Target, a cold shock domain-containing protein from Phytoplasma: MEKQTKVKWQGTTKWFNTQKSFGFIKGATPIGEIPTSEIAEQFGVDASEIDQLVDKRVKEEDDLFCHANNIIQGNTKPLPGHYQNSRYKKLEENDKVEFFIKLVNGREQACFIVLV

Starting binder, a nanobody numbered sequentially along its chain: QVQLVESGGGLVQAGGSLRLSCAASGSTSDIEFMGWYRQAPGKQRDFLAVISRSGNAYYADSVKGRFTISRDNAKNTAYLQMNSLKVEDTAVYYCAAIDSRDYDLLYWGQGTQVTVSS

Folding the sequences together gives this model.
């Protein structure tokens, strides 16, 4: 049965290493169910990307992996002459974020991450 | 002070497999994550995979299902099993380590060349 909504989550950055381009989000908590049409419009993605989103954590207490490429709006502005903005996107400890969760090789990752 | 030494690189035919190793030495007790990155000529260094001390592995989307990272804590060694290699996987592969208690401790190996021929 296809779902017409996906769970949106909130959490805080536990740590993020800019040079290594990854970190972890703690305290991931569901904050609502978002219609898939709104997700597609907001992030410019198709149904196949949205279908990969999950509505439940694998382990509820685990910190949640995040990679810079999955940050839509983070703590770093693009520098002039740098055309791959994801390389400069970062989070700082205790930043508040909203996101969705996907699985990559059976492991949860935050995606569509927005600093709030 | 941590030293990282990569090995296992070389020339391989497209479709083939290769296993990289990264041995850590020195003050290894604070290393929480070990990982693999690669850099093709003229490109920035790209994240591939990282593994925690407890064995949780995280991967870039670009290598999903083809690469497997693993770790032997007794040997302070991380491995990258690369299968179904493509010409675009040609790069220098770098091992990395991250201290879980320090802001920006950066440990890199010197890199090992992987060349995939068609």
């Amino acid at each position: 049965m296809e779902k017409q909504t996906k769970v949106k989550w909130q959490g805080t950055t536990k740590w993020f290493n800019t040079q290594k381009s990854f970190g972890f989000i703690k305290g991931a908590t569901p904050i609502g169910e978002i219609p898939t049409s709104e997700i597609a419009e907001q992030f410019g993605v198709d149904a196949s990307e949205i279908d990969q989103l999950v509505d439940k954590r694998v382990k509820e207490e685990d910190d949640l992996f995040c990679h810079a490429n999955n940050i839509i709006q983070g703590n770093t502005k693009p520098l002039p002459g740098h055309y791959q903005n994801s390389r400069y996107k970062k989070l700082e400890e205790n930043d508040k974020v909203e996101f969705f969760i996907k699985l990559v090789n059976g492991r949860e990752q935050a995606c569509f991450i927005v600093l709030v | 002070q941590v030293q990282l030494v990569e090995s296992g690189g070389g020339l391989v035919q497209a479709g083939g497999s290769l296993r990289l190793s990264c041995a850590a030495s020195g003050s290894t007790s604070d290393i929480e994550f070990m990982g693999w990155y690669r850099q093709a000529p003229g490109k920035q260094r790209d994240f591939l995979a990282v593994i925690s001390r407890s064995g949780n592995a995280y991967y870039a989307d670009s290598v999903k299902g083809r690469f497997t990272i693993s770790r032997d804590n007794a040997k302070n060694t991380a491995y990258l099993q690369m299968n179904s290699l493509k010409v675009e996987d040609t790069a220098v592969y770098y091992c990395a380590a991250i201290d879980s208690r320090d802001y920006d401790l950066l440990y890199w190996g010197q890199g090992t060349q992987v060349t995939v021929s068609s």

The target site is mostly strands, presenting aromatic Trp15, Phe22, Phe24 and Phe65 along with polar Asn17, Lys102, Arg107 and Gln109. A loop adds Gln19 and Lys20. Every structure and outcome here is computed, with no affinity measurement behind it. Changes are always to the binder, and the starting design is the first running best.

What follows from changing Tyr59 to His and Ile98 to Gly? Tyr59, in CDR2, touches target Asn105 and hydrogen-bonds through its backbone to Gln109. Ile98, in CDR3, rests on target Lys20 and Phe22.

Result: The predicted effect is negative, and no reliable pose emerges. Glycine may leave a hydrophobic gap, though His59 could also contribute.

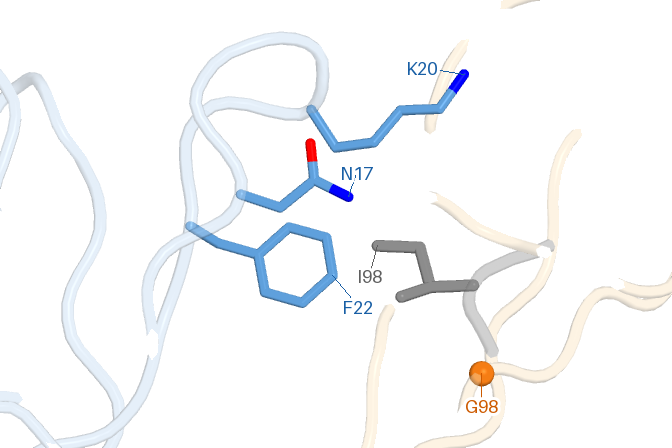
Ile98 to Gly near target Asn17, Lys20 and Phe22, with the old side chain gray, the new orange and target residues blue. Each close-up shows one of several predicted models, with close polar atoms joined by dashes; the text counts only contacts that most of the models share.

How do Phe33 to Tyr, Arg101 to Thr and Asp104 to Asn fare? CDR1's Phe33 lies against target Trp15, Phe22 and Phe24. In CDR3, Arg101 has no lasting contact and Asp104 grazes target Asn17.

Result: The variant scores level with the running best and is not kept. Tyr33 retains the same aromatic partners, while the other two positions remain peripheral.

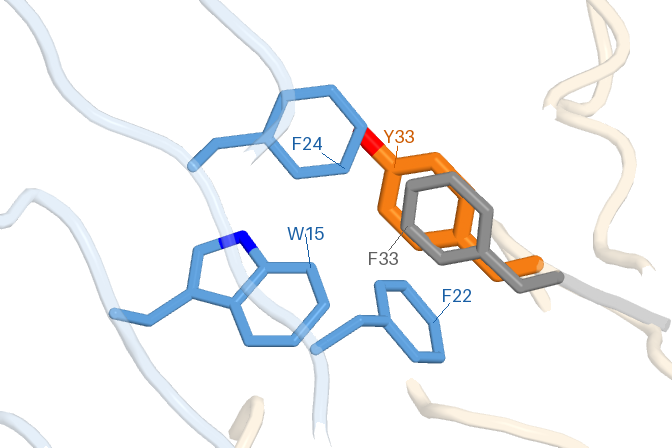
Phe33 to Tyr beside target Trp15, Phe22 and Phe24.

What about Asn56 to Asp with Tyr103 to Phe? CDR2's Asn56 hydrogen-bonds to target Arg107, and CDR3's Tyr103 brushes target Asn17.

Result: Predicted binding is essentially unchanged, so neither is kept. Asp56 forms a salt bridge with target Arg107, and Phe103 meets target Trp15 and bonds through its backbone to Asn17. The cost of shedding water may offset such gains.

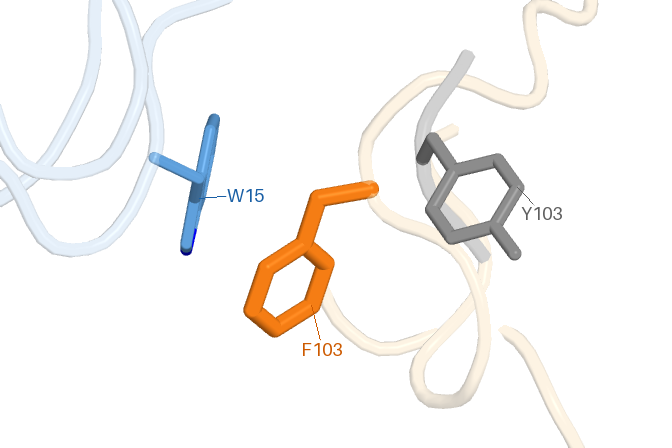
Tyr103 to Phe near target Trp15, with the old binder laid onto the new pose.

What if Phe33, Tyr59 and Ala97 each become Leu, and Leu106 becomes Thr? The two aromatics hold their original contacts. In CDR3, Ala97 skims target Lys20 and Leu106 leans on target Gln19.

Result: This set is expected to reduce affinity and leaves the pose uncertain. Leu33 may fit the target's aromatic patch less well than a flat ring, but no change is isolated.

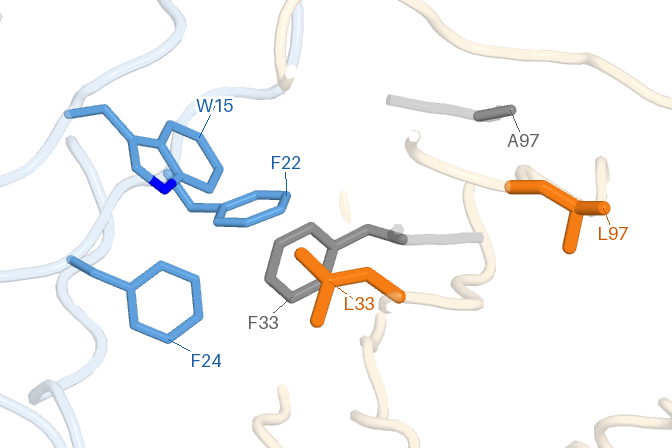
Phe33 to Leu and Ala97 to Leu, with target Trp15, Phe22 and Phe24.

What does Leu105 to Ala do alone? This CDR3 leucine only grazes target Lys20.

Result: It is predicted to boost binding and becomes the running best. Ala105 makes a backbone hydrogen bond to target Lys20, although binder Lys64 loses touch with target Val104. Removing bulk probably lets the main chain approach.

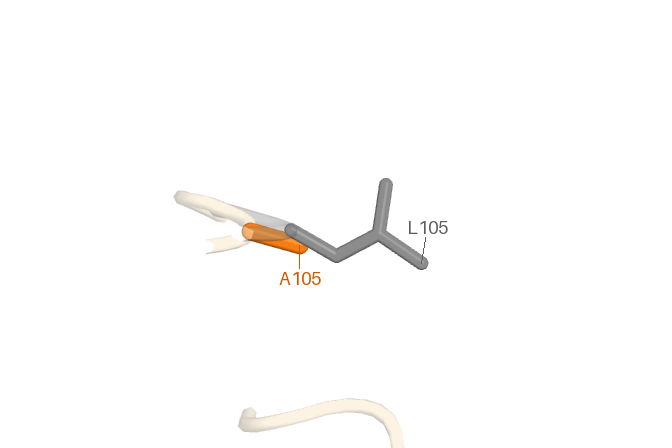
Leu105 to Ala, with no target residue close enough to draw.

How do Val50 to Thr and Tyr58 to Ala compare? In CDR2, Val50 contacts target Phe22, while Tyr58 covers target Phe24, Phe65 and Arg107.

Result: The pair scores below the running best, without a dependable pose. Adding a hydroxyl and removing a ring plausibly both weaken hydrophobic packing.

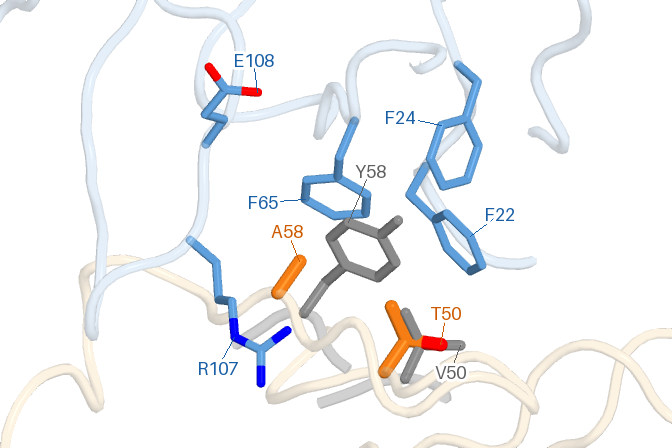
Tyr58 to Ala and Val50 to Thr, with target Phe22, Phe24, Phe65 and Arg107.

What comes of Asn56 to Phe, Tyr58 to Ser, Ala96 to Met and Ile98 to Arg? Asn56 and Tyr58 both meet target Arg107. CDR3's Ala96 touches target Lys20, and Ile98 now spans target Trp15, Asn17, Lys20 and Phe22.

Result: The predicted effect is strongly negative, and the pose is unresolved. Possible causes include the lost ring at 58, crowding at 96 and a positive charge beside target Lys20.

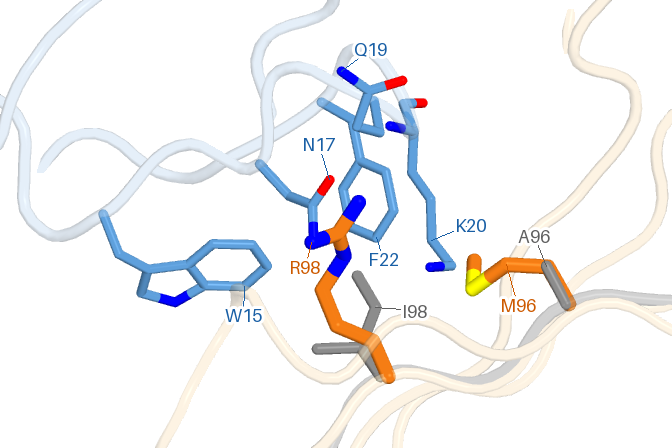
Ile98 to Arg and Ala96 to Met, laid onto the earlier pose near target Trp15, Lys20 and Phe22.

What happens with Phe33 to Trp and Asn56 to Ala? Phe33 sits among three target aromatics, and Asn56 bonds to target Arg107.

Result: Together they are predicted to diminish binding, with no trustworthy placement. Tryptophan may be too large here, and alanine cannot make the side-chain hydrogen bond.

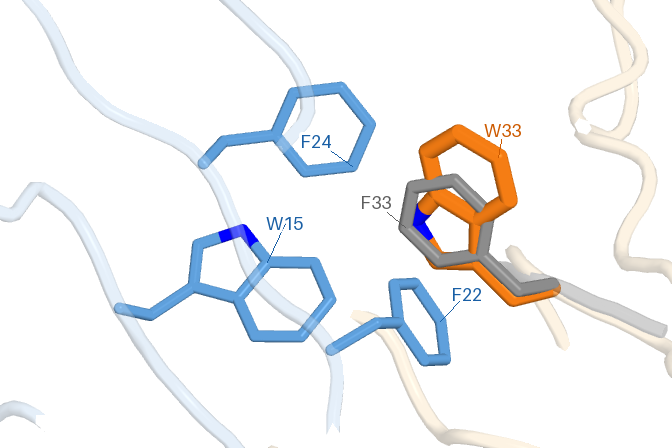
Phe33 to Trp beside target Trp15, Phe22 and Phe24.

How does CDR3 respond to Ala96 to Trp, Asp104 to Tyr and Leu106 to Tyr? Ala96 contacts target Lys20, Asp104 brushes target Phe16 and Asn17, and Leu106 meets target Gln19.

Result: The variant scores below the running best and has no settled pose. Three large rings may crowd the target's loop.

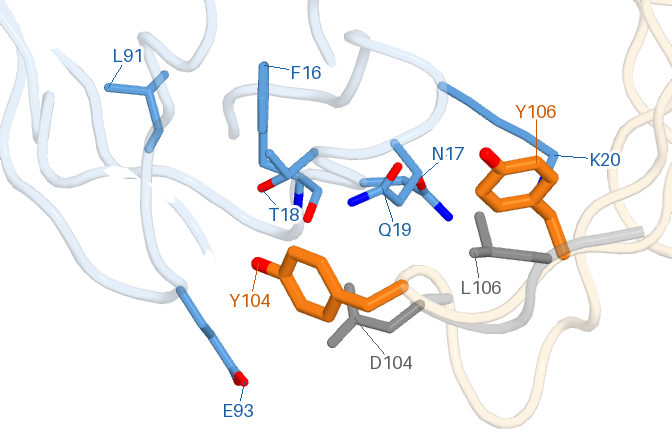
Leu106 to Tyr and Asp104 to Tyr, laid onto the earlier pose near target Phe16, Asn17, Gln19 and Lys20.

What about Ala97 to Lys with Leu106 to Ala? Ala97 lightly touches target Lys20, and Leu106 rests on target Gln19.

Result: The pair is expected to enhance affinity and is carried forward. Ala106 keeps its contact and adds a backbone hydrogen bond to target Gln19, Lys97 stays marginal, and binder Lys64 regains target Val104. Closer backbone approach is a plausible explanation.

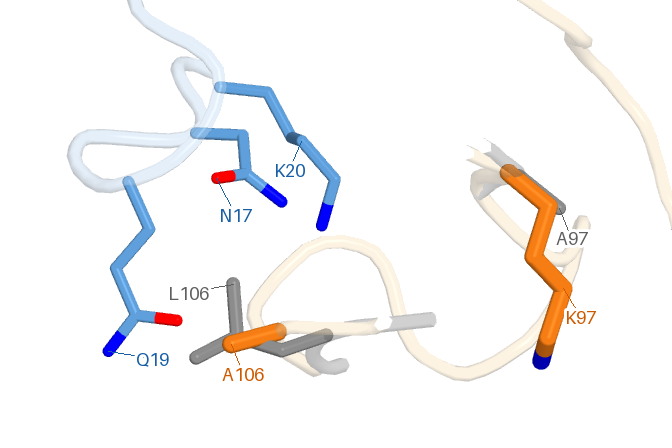
Leu106 to Ala and Ala97 to Lys near target Asn17, Gln19 and Lys20.

What follows from Ala57 to Met, Tyr58 to Leu, Ile98 to Leu and Ala106 to Gly? CDR2's Ala57 skims target Arg107, beside Tyr58 on the aromatic patch. Ile98 contacts target Asn17, Lys20 and Phe22, and Ala106 bonds to target Gln19.

Result: The variant scores far below the running best and cannot be placed reliably. Leucine is hydrophobic, but may lack the shape needed at 58 or 98.

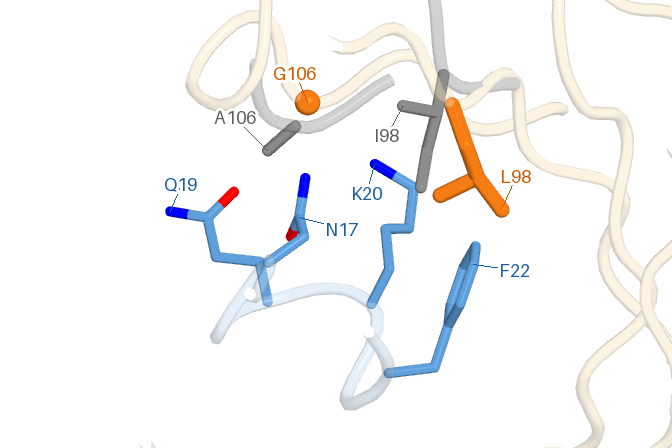
Ile98 to Leu and Ala106 to Gly, laid onto the earlier pose near target Asn17, Gln19, Lys20 and Phe22.

How do Tyr58 to Trp, Ala96 to Gly, Arg101 to Ser and Asp104 to Asn fare? Tyr58 covers target Phe24, Phe65 and Arg107, Ala96 touches target Lys20, Arg101 has no stable partner, and Asp104 grazes target Asn17.

Result: The predicted effect is positive, and all four are kept. Trp58 preserves the packing and hydrogen-bonds to the backbone of target Glu108. Binder Ala105 and Tyr107 gain backbone bonds to target Asn17 and Lys20 respectively, while Tyr59 loses its contacts. A broader ring and a closer-fitting CDR3 may both help.

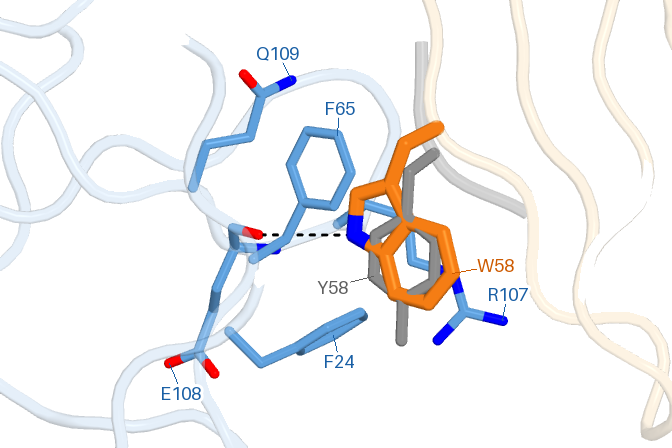
Tyr58 to Trp with target Phe24, Phe65, Arg107 and Glu108.

What does Gly96 to Val do alone? The glycine makes only glancing contact with target Lys20.

Result: It is expected to reduce affinity sharply, and no convincing pose remains. A branched side chain probably crowds this spot or distorts CDR3, consistent with the earlier variants carrying Met or Trp here.

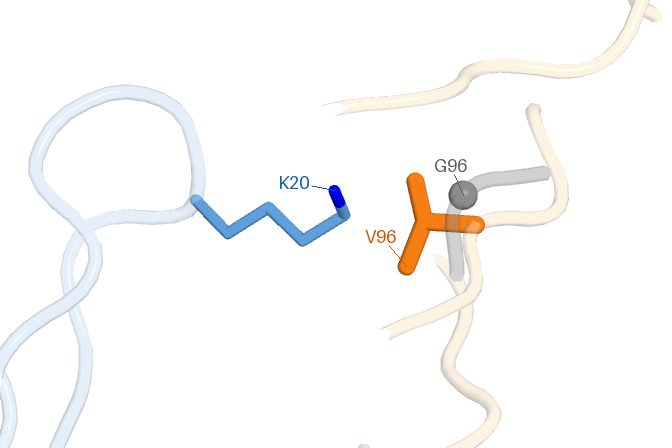
Gly96 to Val beside target Lys20.

What happens when Phe33 to Tyr is paired with Tyr103 to Phe? Phe33 retains its aromatic partners, while Tyr103 now lies on target Trp15 and bonds through its backbone to Asn17.

Result: The pair scores below the running best, although each appeared in a neutral variant earlier. Both positions keep their contacts. Binder Lys97 gains a backbone bond to target Lys20, and Trp58 loses its bond to target Glu108. These shifts do not clearly explain the drop.

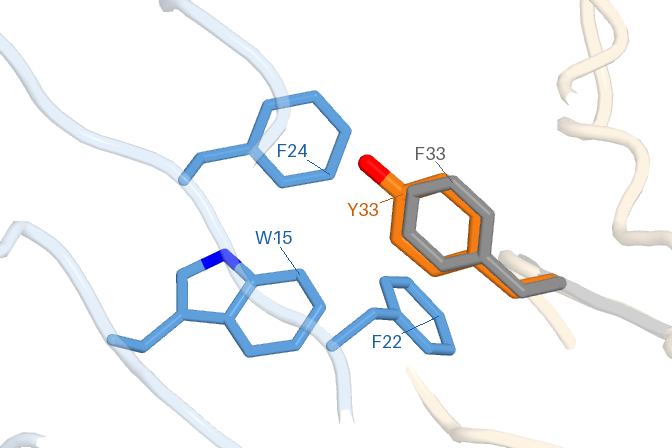
Phe33 to Tyr among target Trp15, Phe22 and Phe24.

What about Lys97 to Ala, Asp102 to Asn and Ala106 to Gly? In CDR3, Lys97 brushes target Lys20, Asp102 has no persistent contact, and Ala106 rests on target Gln19.

Result: The trio is predicted to boost binding and becomes the running best. Gly106 only skims target Lys20, binder Tyr59 recovers its bond to target Gln109, and Trp58 loses its bond to target Glu108. The contacts leave the gain largely unexplained.

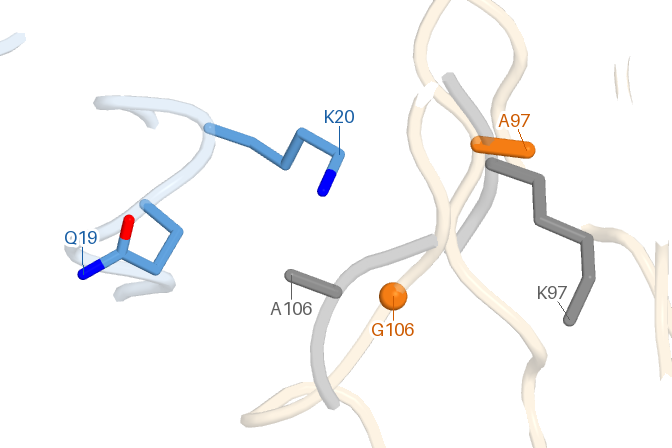
Ala106 to Gly and Lys97 to Ala near target Gln19 and Lys20.

How does Trp58 to Val compare? The tryptophan spans target Phe24, Phe65 and Arg107.

Result: The predicted effect is negative, so Trp58 stays. Valine touches only target Phe65 and Gln109, and binder Tyr59 loses its backbone bond. A small side chain apparently cannot cover this broad surface.

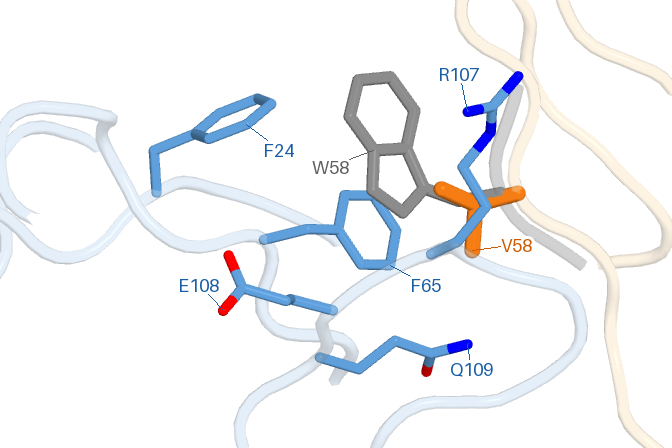
Trp58 to Val with target Phe24, Phe65, Arg107 and Gln109.

The overall best scores far above the start and has a confidently modelled interface. It carries Trp58, Gly96, Ser101, Asn102, Asn104, Ala105 and Gly106.

Final binder: QVQLVESGGGLVQAGGSLRLSCAASGSTSDIEFMGWYRQAPGKQRDFLAVISRSGNAWYADSVKGRFTISRDNAKNTAYLQMNSLKVEDTAVYYCGAIDSSNYNAGYWGQGTQVTVSS

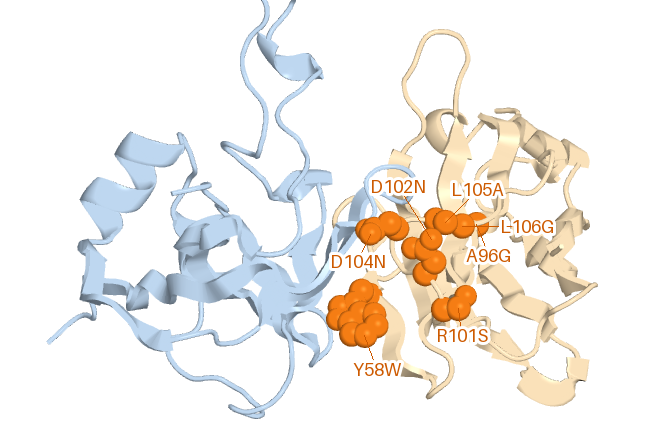
The whole final complex, with the target pale blue, the binder pale orange and side chains that differ from the start as orange spheres.

The predictions favor covering the target's aromatic patch with binder Phe33, Val50, Ile98 and a large ring at 58, where the best design has Trp. Binder Tyr103 adds packing on target Trp15. Framework residues, never varied, complete the interface: Phe47 meets target Phe65 and His67, Tyr37 and Trp108 flank target Lys20, and Asp61 pairs with target Lys102.

Near target Asn17, Gln19 and Lys20, the predictions favor small residues at binder positions 96, 105 and 106, probably because they let the CDR3 backbone come close enough to hydrogen-bond. They argue against bulk at 96 and nonaromatic residues at 58. Replacing Ile98 or moving far from phenylalanine's shape at 33 also looks unfavorable, though those changes were only tried in combination.